A tryptophan on a helix of the target, a bacterial RelE/StbE replicon stabilization toxin, was the most distinctive residue of this site. Around it lay nonpolar side chains, a stretch of strand and several charged residues. The binder was a nanobody, numbered here sequentially along its chain. All structures and binding effects were model predictions, and experiments might show something different.

Target sequence: MSYELAFLDEALKEWRKLDSTMRDQFKAKLAERLENPNIPSARLHGAKERYKIKLRSAGYRLVYEVRDLELLVLVVAVGKRERNEIYKTAARRKAD

Starting nanobody: EVQLVESGGGLVQAGGSLRLSCVASGIGYIRYEEAWYRQPPGNERDWVATIKNRILKYADSVKGRFTVSRDNAKNTLYLQMNSLEPEDTATYYCWDLLDQIWGQGTLVTVSS

Modelled complex:
């Protein structure tokens, strides 16, 4: 019961800017999350069904939203954590 | 690293059909947005069809004749091409968005 992956357009633009090492690391973690995306320790505080993936050594974050009824993992934002800007950016993005 | 390998190309008469396959392999492959493109001889690579989020989109020139499908268990993308015309002659490539890679291409030649 794997979830399907989707991207908001803005998040896809950010994904395209990643180098291949970052993309590979995020893909490995996304593959795990697509099997079990509702990981409590990754949940964003105060967010409806939104979670993070961290690349600790690189300081990069990916924010996704889980839509359980549709079995979707929707990537909302990808970027560096710099002073939590990625999370502010994700909060402004509304999933359709 | 992910690799894409197309197959199924060949010579076919106008009005005929072919099914192209694109097998994805490698560590870290995730299905998301994948597409078929084609490059007619001496021309640029043109978009043909995309599968994204269970949504299928087609170039106007192939609508009603071409169908994209995917077998997730085999990591294989298909292009069913029916009612082929000489203008469909091209090298057909698959594209994977998340890995930003192309396959090697498979040649389709449609004779009148």
């Amino acid at each position: 019961m794997s979830y399907e992956l989707a991207f908001l357009d803005e998040a896809l633009k950010e994904w395209r800017k990643l180098d291949s090492t970052m993309r590979d690391q995020f893909k490995a973690k996304l593959a795990e999350r697509l099997e079990n995306p509702n990981i409590p320790s990754a949940r964003l505080h105060g967010a409806k069904e939104r979670y993070k993936i961290k690349l600790r050594s690189a300081g990069y974050r990916l924010v996704y939203e889980v839509r359980d009824l549709e079995l979707l993992v929707l990537v909302v934002a990808v970027g560096k954590r710099e002073r939590n800007e990625i999370y502010k950016t994700a909060a402004r993005r509304k999933a359709d | 690293e992910v690799q894409l390998v197309e197959s199924g190309g060949g010579l076919v008469q106008a009005g005929g059909s072919l099914r192209l396959s694109c097998v994805a392999s490698g560590i870290g492959y995730i299905r998301y947005e994948e597409a078929w493109y084609r490059q007619p001889p001496g021309n640029e690579r043109d978009w043909v069809a995309t599968i994204k989020n269970r949504i299928l989109k087609y170039a106007d020139s192939v609508k009603g004749r071409f169908t994209v499908s995917r077998d997730n268990a085999k990591n294989t993308l298909y292009l069913q091409m029916n009612s082929l015309e000489p203008e469909d002659t091209a090298t057909y490539y698959c594209w994977d968005l998340l890995d930003q890679i192309w396959g090697q291409g498979t040649l389709v030649t449609v004779s009148s």

At the start, the binder's CDR1 set Ile30 against the target's Lys27, Leu30 and Ala31, and Tyr32 along the target's strand from Leu5 to Phe7. From CDR3, Leu97, Leu98, Asp99 and Gln100 reached the target's Leu12, Trp15, Lys27 and Arg23, respectively.

When we introduced valine in place of the binder's Leu98, what we saw was looser predicted binding. Leucine had rested against the target's Phe7 and Trp15, with a backbone hydrogen bond to the latter. The valine mutant could not be placed reliably, perhaps because its shorter side chain fitted these rings poorly.

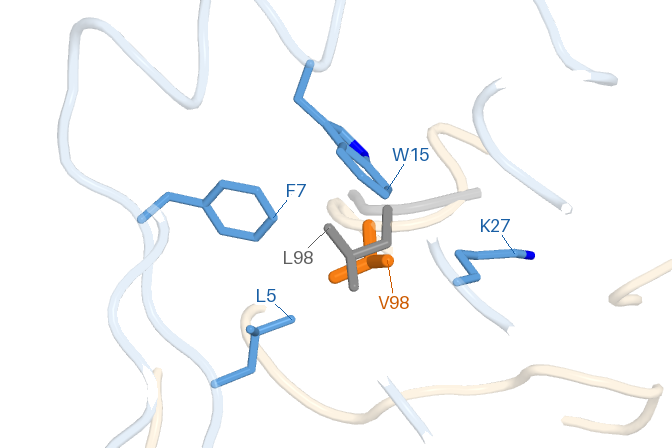
Valine (new, orange) in place of Leu98 (old, gray), with the target's Leu5, Phe7, Trp15 and Lys27 in blue. Dashes in these pictures mark polar contacts in a single prediction; the text follows the consensus of the predictions, so the two can differ.

Here was the deal with phenylalanine in place of Tyr29 in CDR1: it was predicted to bind the target about the same. Neither ring made lasting contact, so the hydroxyl had no evident role at the interface. The starting design stayed the running best.

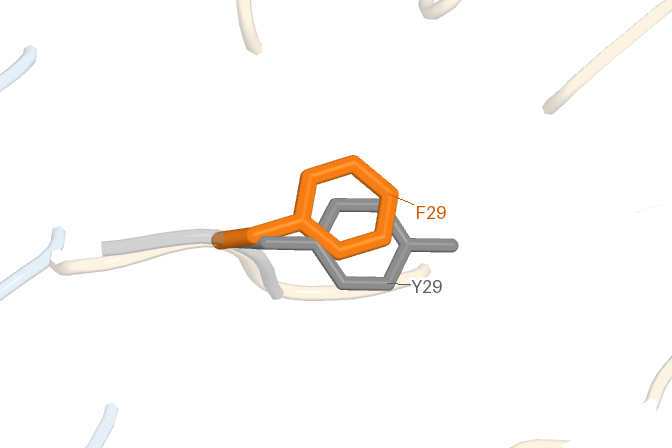
Phenylalanine in place of Tyr29, with no target residue near enough to draw.

It seemed from the prediction that arginine in place of the binder's Leu98 bound less strongly than the running best. No dependable pose emerged to replace leucine's contacts with the target's Phe7 and Trp15. A long, charged side chain probably suited that nonpolar patch badly, especially near the target's positive Lys27.

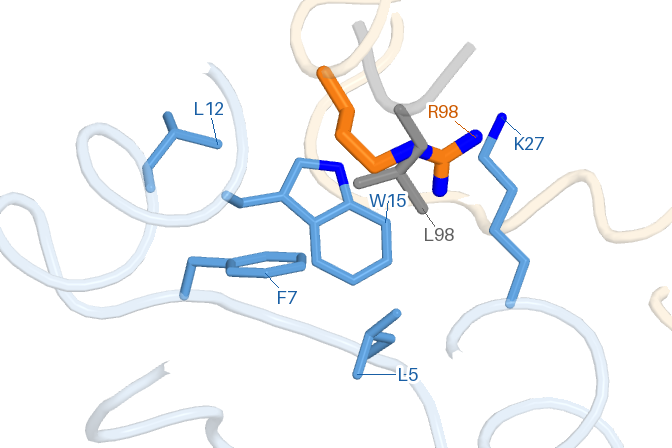
Arginine in place of Leu98, beside the target's Phe7, Trp15 and Lys27.

With glutamate in place of Leu97 in CDR3, we saw much tighter predicted binding. Leucine had leaned on the target's Leu12, whereas glutamate formed a salt bridge and a backbone hydrogen bond with the target's Arg16. That pairing plausibly drove the gain. The binder's Asp99 also moved clear of the like-charged target Asp24, though it stopped packing on Lys27, and the binder's Gln100 lost its hydrogen bond to the target's Arg23. This mutant became the running best.

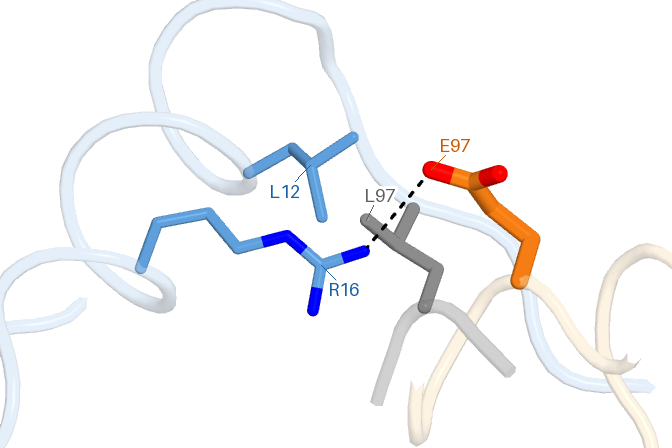
Glutamate in place of Leu97, beside the target's Leu12 and Arg16.

The verdict on glutamine in place of Arg31 in CDR1 was about the same predicted binding. Arginine had only grazed the target's Ser2, Tyr3 and Leu5, and glutamine grazed Leu5, so the positive charge seemed dispensable. The substitution was not kept.

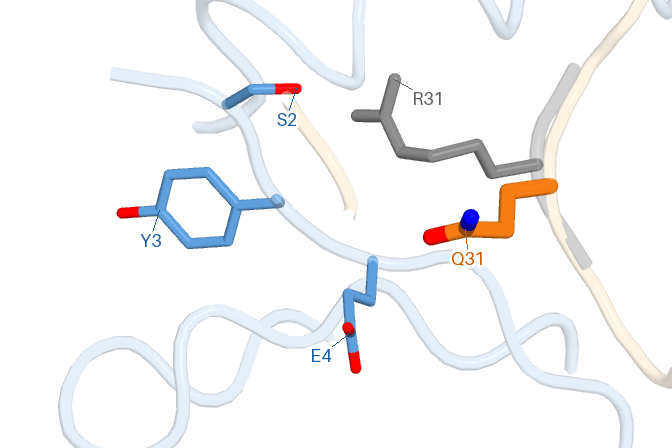
Glutamine in place of Arg31, near the target's Ser2, Tyr3 and Glu4.

The mutant with phenylalanine in place of Tyr32 in CDR1 appeared, as modelled, to bind more strongly than the running best. The ring still lay against the target's Ala6 and Phe7 and now reached Leu12 too. Without its hydroxyl, it probably settled more easily among these nonpolar groups. Phe32 was carried forward.

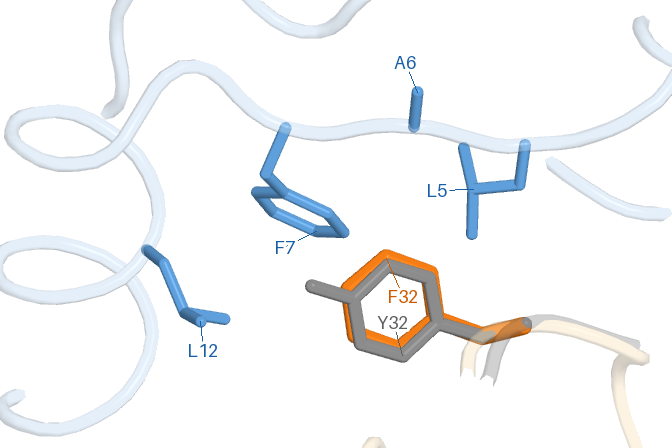
Phenylalanine in place of Tyr32, with the target's Leu5, Ala6, Phe7 and Leu12.

Introducing threonine in place of Leu56 in CDR2 gave steady predicted binding. Neither residue engaged the target consistently, and leucine stayed.

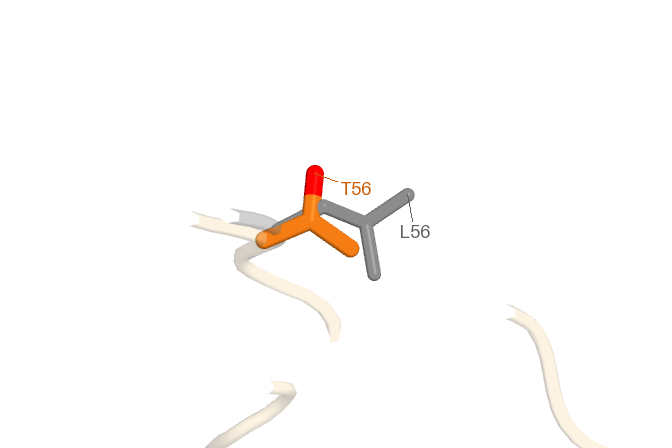
Threonine in place of Leu56, with no target residue in drawing range.

As for histidine in place of Asn53 in CDR2, it was expected to bind about the same. Asparagine had brushed the target's Glu4, Leu5, Ala6 and Leu72, while histidine packed against Ala6. CDR3 gained contacts, but the binder's Arg54 and Arg70 lost theirs with the target's Glu4. These changes may have cancelled out, and the running best stood.

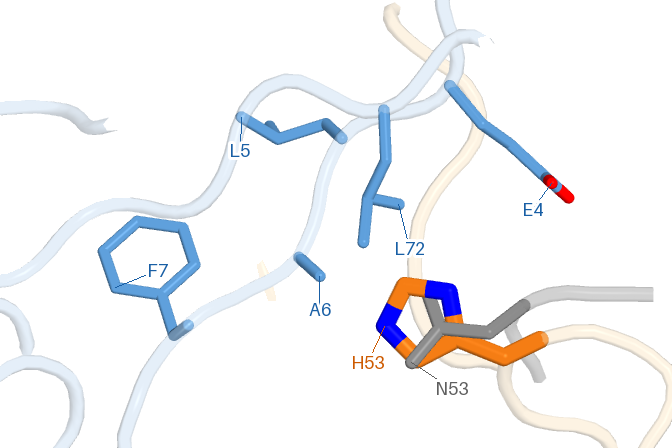
Histidine in place of Asn53, near the target's Glu4, Leu5, Ala6 and Leu72.

Valine in place of the binder's Phe32, together with glycine in place of its Asn53, was predicted to bind far less strongly than the running best. Valine touched the target's Leu5 and Phe7 but missed Ala6 and Leu12. Glycine made no stable contact, and the neighbouring Arg54 let go of the target's Glu4 and Glu70. This mutant alone could not apportion the blame.

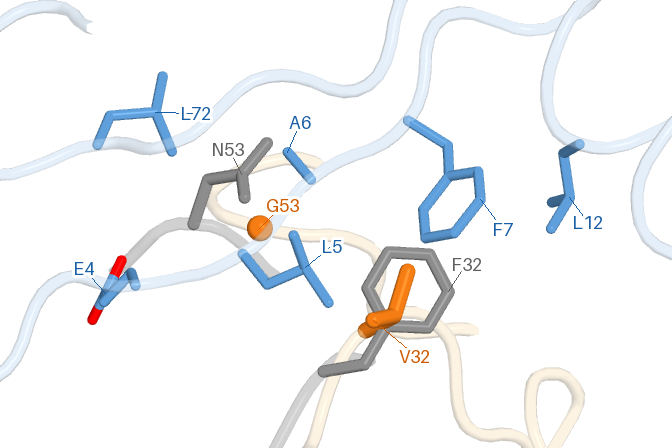
Valine in place of Phe32 and glycine in place of Asn53, with the target's Glu4, Ala6, Phe7 and Leu12.

When we introduced leucine in place of the binder's Gly28 and glycine in place of its Asn53, we saw tighter predicted binding. Leu28, in CDR1, kept the backbone hydrogen bond to the target's Lys27 and added packing against Asp24 and Ala28. Gly53 only skimmed the target's Glu4. The binder's Arg54 again lost its contacts, while its Leu98 gained packing on the target's Leu5 and regained the hydrogen bond to Trp15. Covering more helix was a plausible benefit, but neither substitution was tested alone. Both entered the running best.

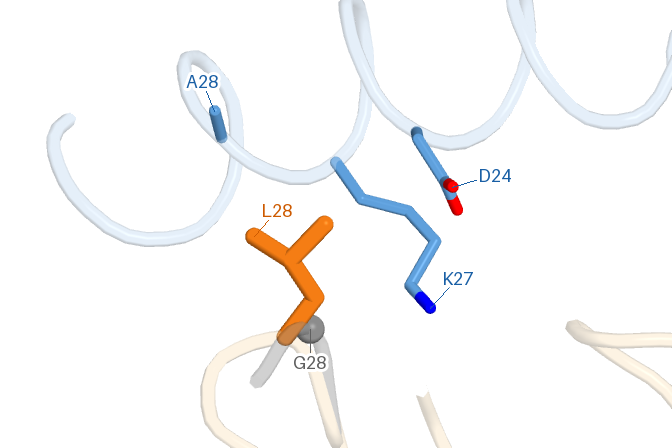
Leucine in place of Gly28, beside the target's Asp24, Lys27 and Ala28.

Here was the deal with phenylalanine in place of the binder's Tyr29 on this background: it was predicted to bind far worse. Tyrosine had made no lasting contact, but phenylalanine packed against the target's Ala31 and Leu34, and the pose shifted. The binder's Arg31 gained a salt bridge with the target's Glu35, while its Leu28 lost hold of the helix. A previously harmless substitution now seemed to pull CDR1 out of position.

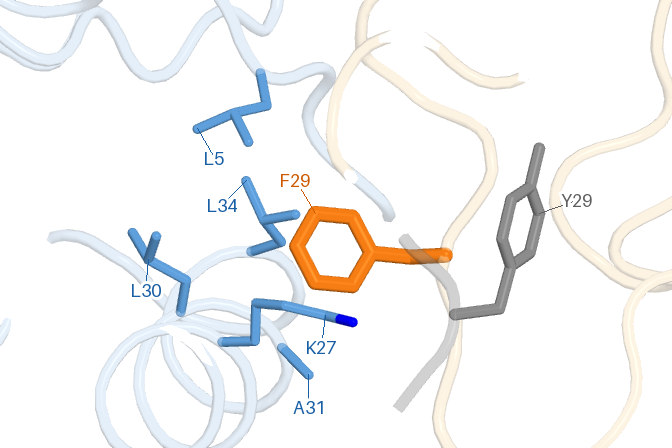
Phenylalanine in place of Tyr29, with the target's Leu30, Ala31 and Leu34.

It seemed from the prediction that threonine in place of the binder's Ile30 bound much less strongly than the running best. Isoleucine had nestled among the target's Leu5, Lys27 and Ala31. Threonine made only glancing contact, and the binder's Leu28 lost its hydrogen bond to Lys27. The smaller, polar side chain probably left this hollow underfilled.

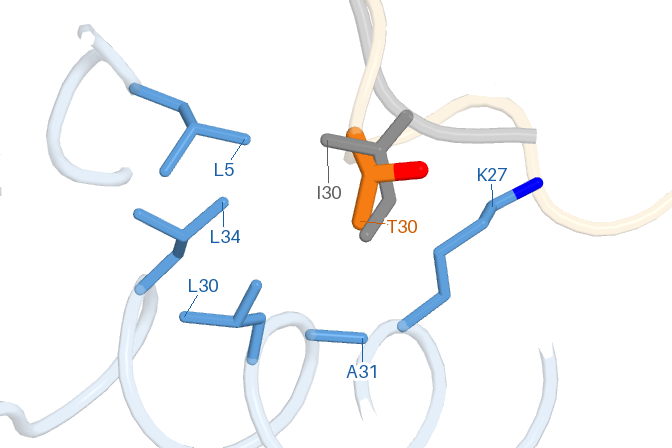
Threonine in place of Ile30, among the target's Leu5, Lys27, Ala31 and Leu34.

With glutamate in place of the binder's Arg31, we saw much looser predicted binding. Where arginine had grazed the target's Leu5, glutamate packed on Glu4 and Leu5 and hydrogen-bonded to the Leu5 backbone. The pose moved, and the binder's Leu28 came off the helix. The new contacts apparently did not repay that loss, and an acid beside the target's Glu4 may have added repulsion.

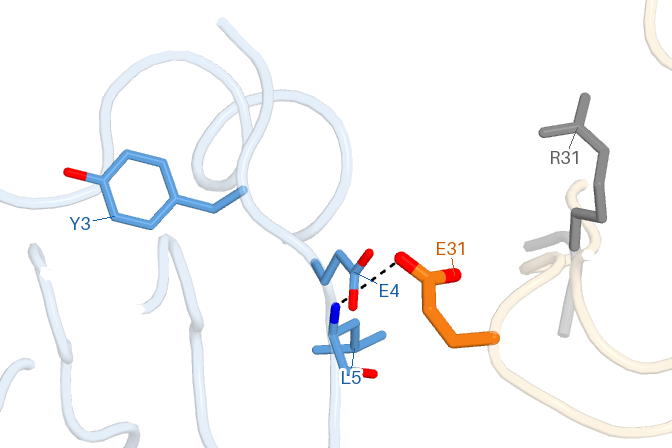
Glutamate in place of Arg31, with the old binder overlaid on the new pose near the target's Tyr3, Glu4 and Leu5.

The verdict on proline in place of the binder's Arg31 was essentially unchanged predicted binding. Both only brushed the target's Leu5, and the loop apparently tolerated proline's rigid backbone. Arginine was retained.

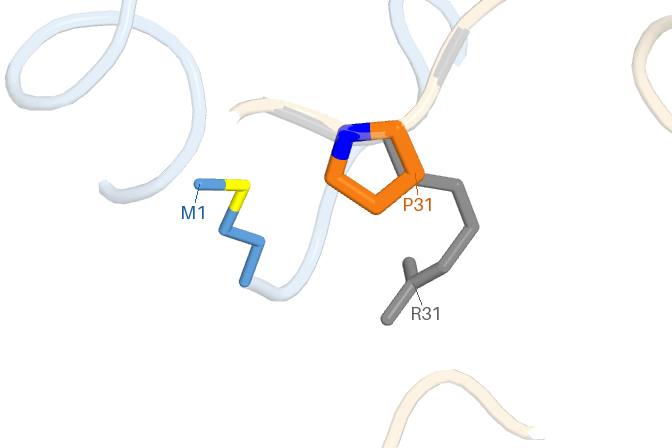
Proline in place of Arg31, near the target's Met1.

The mutant with methionine in place of the binder's Leu98 appeared, as modelled, to bind far less strongly than the running best. Both residues packed against the target's Leu5, Phe7, Trp15 and Lys27 and made the backbone hydrogen bond to Trp15, so the contacts did not explain the drop. Together with valine and arginine, methionine suggested a preference for leucine's particular shape.

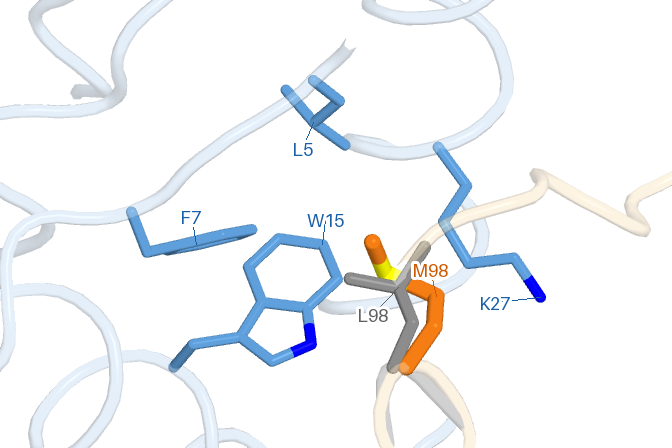
Methionine in place of Leu98, with the target's Leu5, Phe7, Trp15 and Lys27.

Introducing tryptophan in place of the binder's Leu28 gave looser predicted binding. The backbone hydrogen bond to the target's Lys27 survived, but packing moved from Asp24 and Ala28 to Lys27, Ala28 and Ala31. The bulky ring may have fitted the helix less well, and leucine stayed.

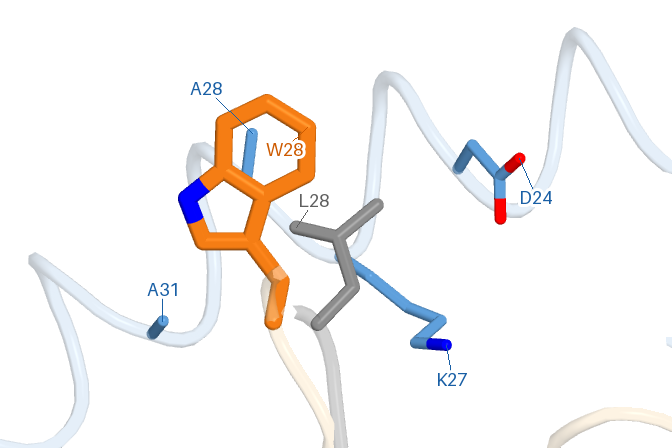
Tryptophan in place of Leu28, along the target's Asp24, Lys27, Ala28 and Ala31.

As for proline in place of the binder's Arg31 combined with methionine in place of its Glu34, the mutant was expected to bind about the same. Position 31 still only grazed the target's Leu5, and neither residue at 34 held any contact. A salt bridge appeared between the binder's Lys52 and the target's Asp9 without evident benefit. Neither substitution was kept.

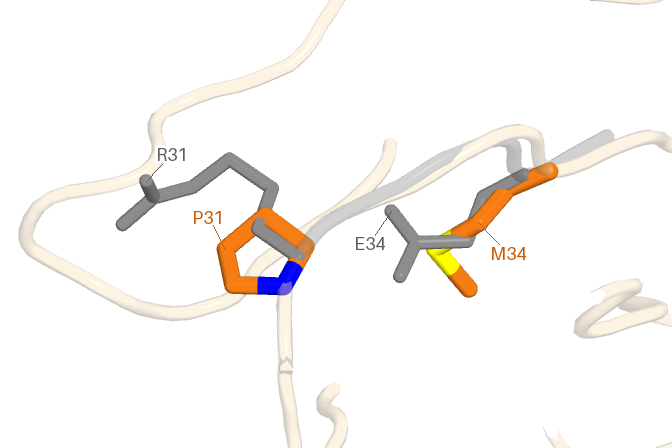
Proline in place of Arg31 and methionine in place of Glu34, with no target residue close enough to show.

Valine in place of the binder's Phe32, now on its own, was predicted to bind far less strongly than the running best. Phenylalanine had spanned the target's Leu5, Ala6, Phe7 and Leu12, whereas valine reached only Leu5 and Phe7. The binder's Leu28 and Leu98 also lost some packing. Removing the ring was enough for a large loss, which suggested that valine had also hurt its earlier pairing with glycine.

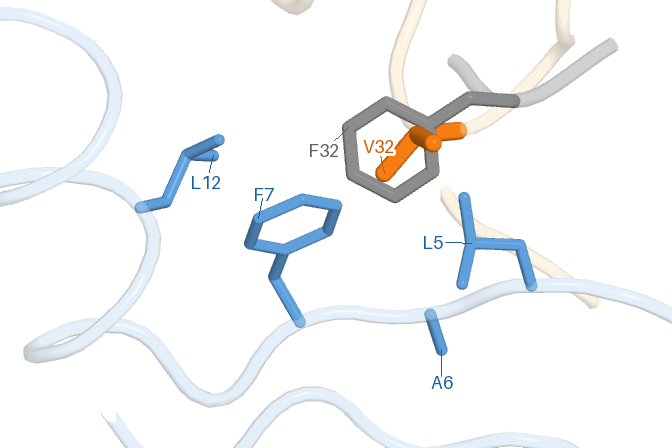
Valine in place of Phe32, with the target's Leu5, Ala6, Phe7 and Leu12.

When we introduced tryptophan in place of the binder's Ile30, we saw much looser predicted binding. Isoleucine's packing on the target's Leu5, Lys27 and Ala31 vanished with nothing stable in its place, and the binder's Leu98 lost touch with Leu5. The hollow that threonine had seemed to underfill was probably too small for tryptophan.

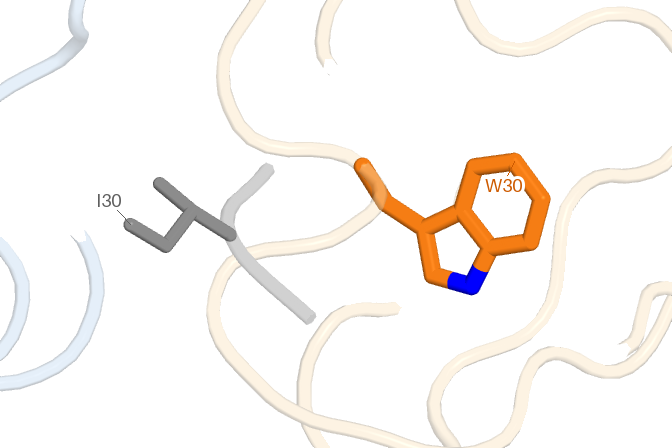
Tryptophan in place of Ile30, with the old binder overlaid on the new pose and no target residue near enough to draw.

The best design overall carried leucine in place of Gly28, phenylalanine in place of Tyr32, glycine in place of Asn53 and glutamate in place of Leu97. Its interface was modelled with confidence, and it was predicted to bind far better than the starting nanobody.

Final nanobody: EVQLVESGGGLVQAGGSLRLSCVASGILYIRFEEAWYRQPPGNERDWVATIKGRILKYADSVKGRFTVSRDNAKNTLYLQMNSLEPEDTATYYCWDELDQIWGQGTLVTVSS

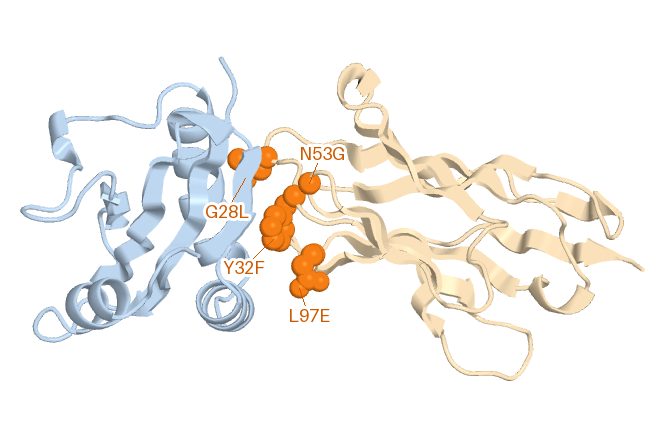
The whole final complex, with the target pale blue, the binder pale orange and the side chains that differ from the start as orange spheres.

For this target, the predictions favored a closely fitted nonpolar core: the binder's Leu98 against the target's Phe7 and Trp15, its Ile30 among Leu5, Lys27 and Ala31, and its Phe32 stretching from the strand to Leu12. At the rim, they favored glutamate at binder position 97, facing the target's Arg16. Leucine at position 28 covered the helix at the target's Asp24 and Ala28, although its gain came jointly with Gly53. The binder's Asp99 and Gln100 met the target's Lys27 and Arg23 but were never varied.

Binder positions 34 and 56 tolerated the substitutions tried, and position 31 accepted glutamine or proline. The predictions argued against replacing Leu98, even with methionine, against a small polar or very large residue at 30, against valine at 32 and against tryptophan at 28. They also disfavored glutamate at 31 and, once Leu28 was present, phenylalanine at 29, both of which made new contacts while pulling the binder's Leu28 off the target's helix.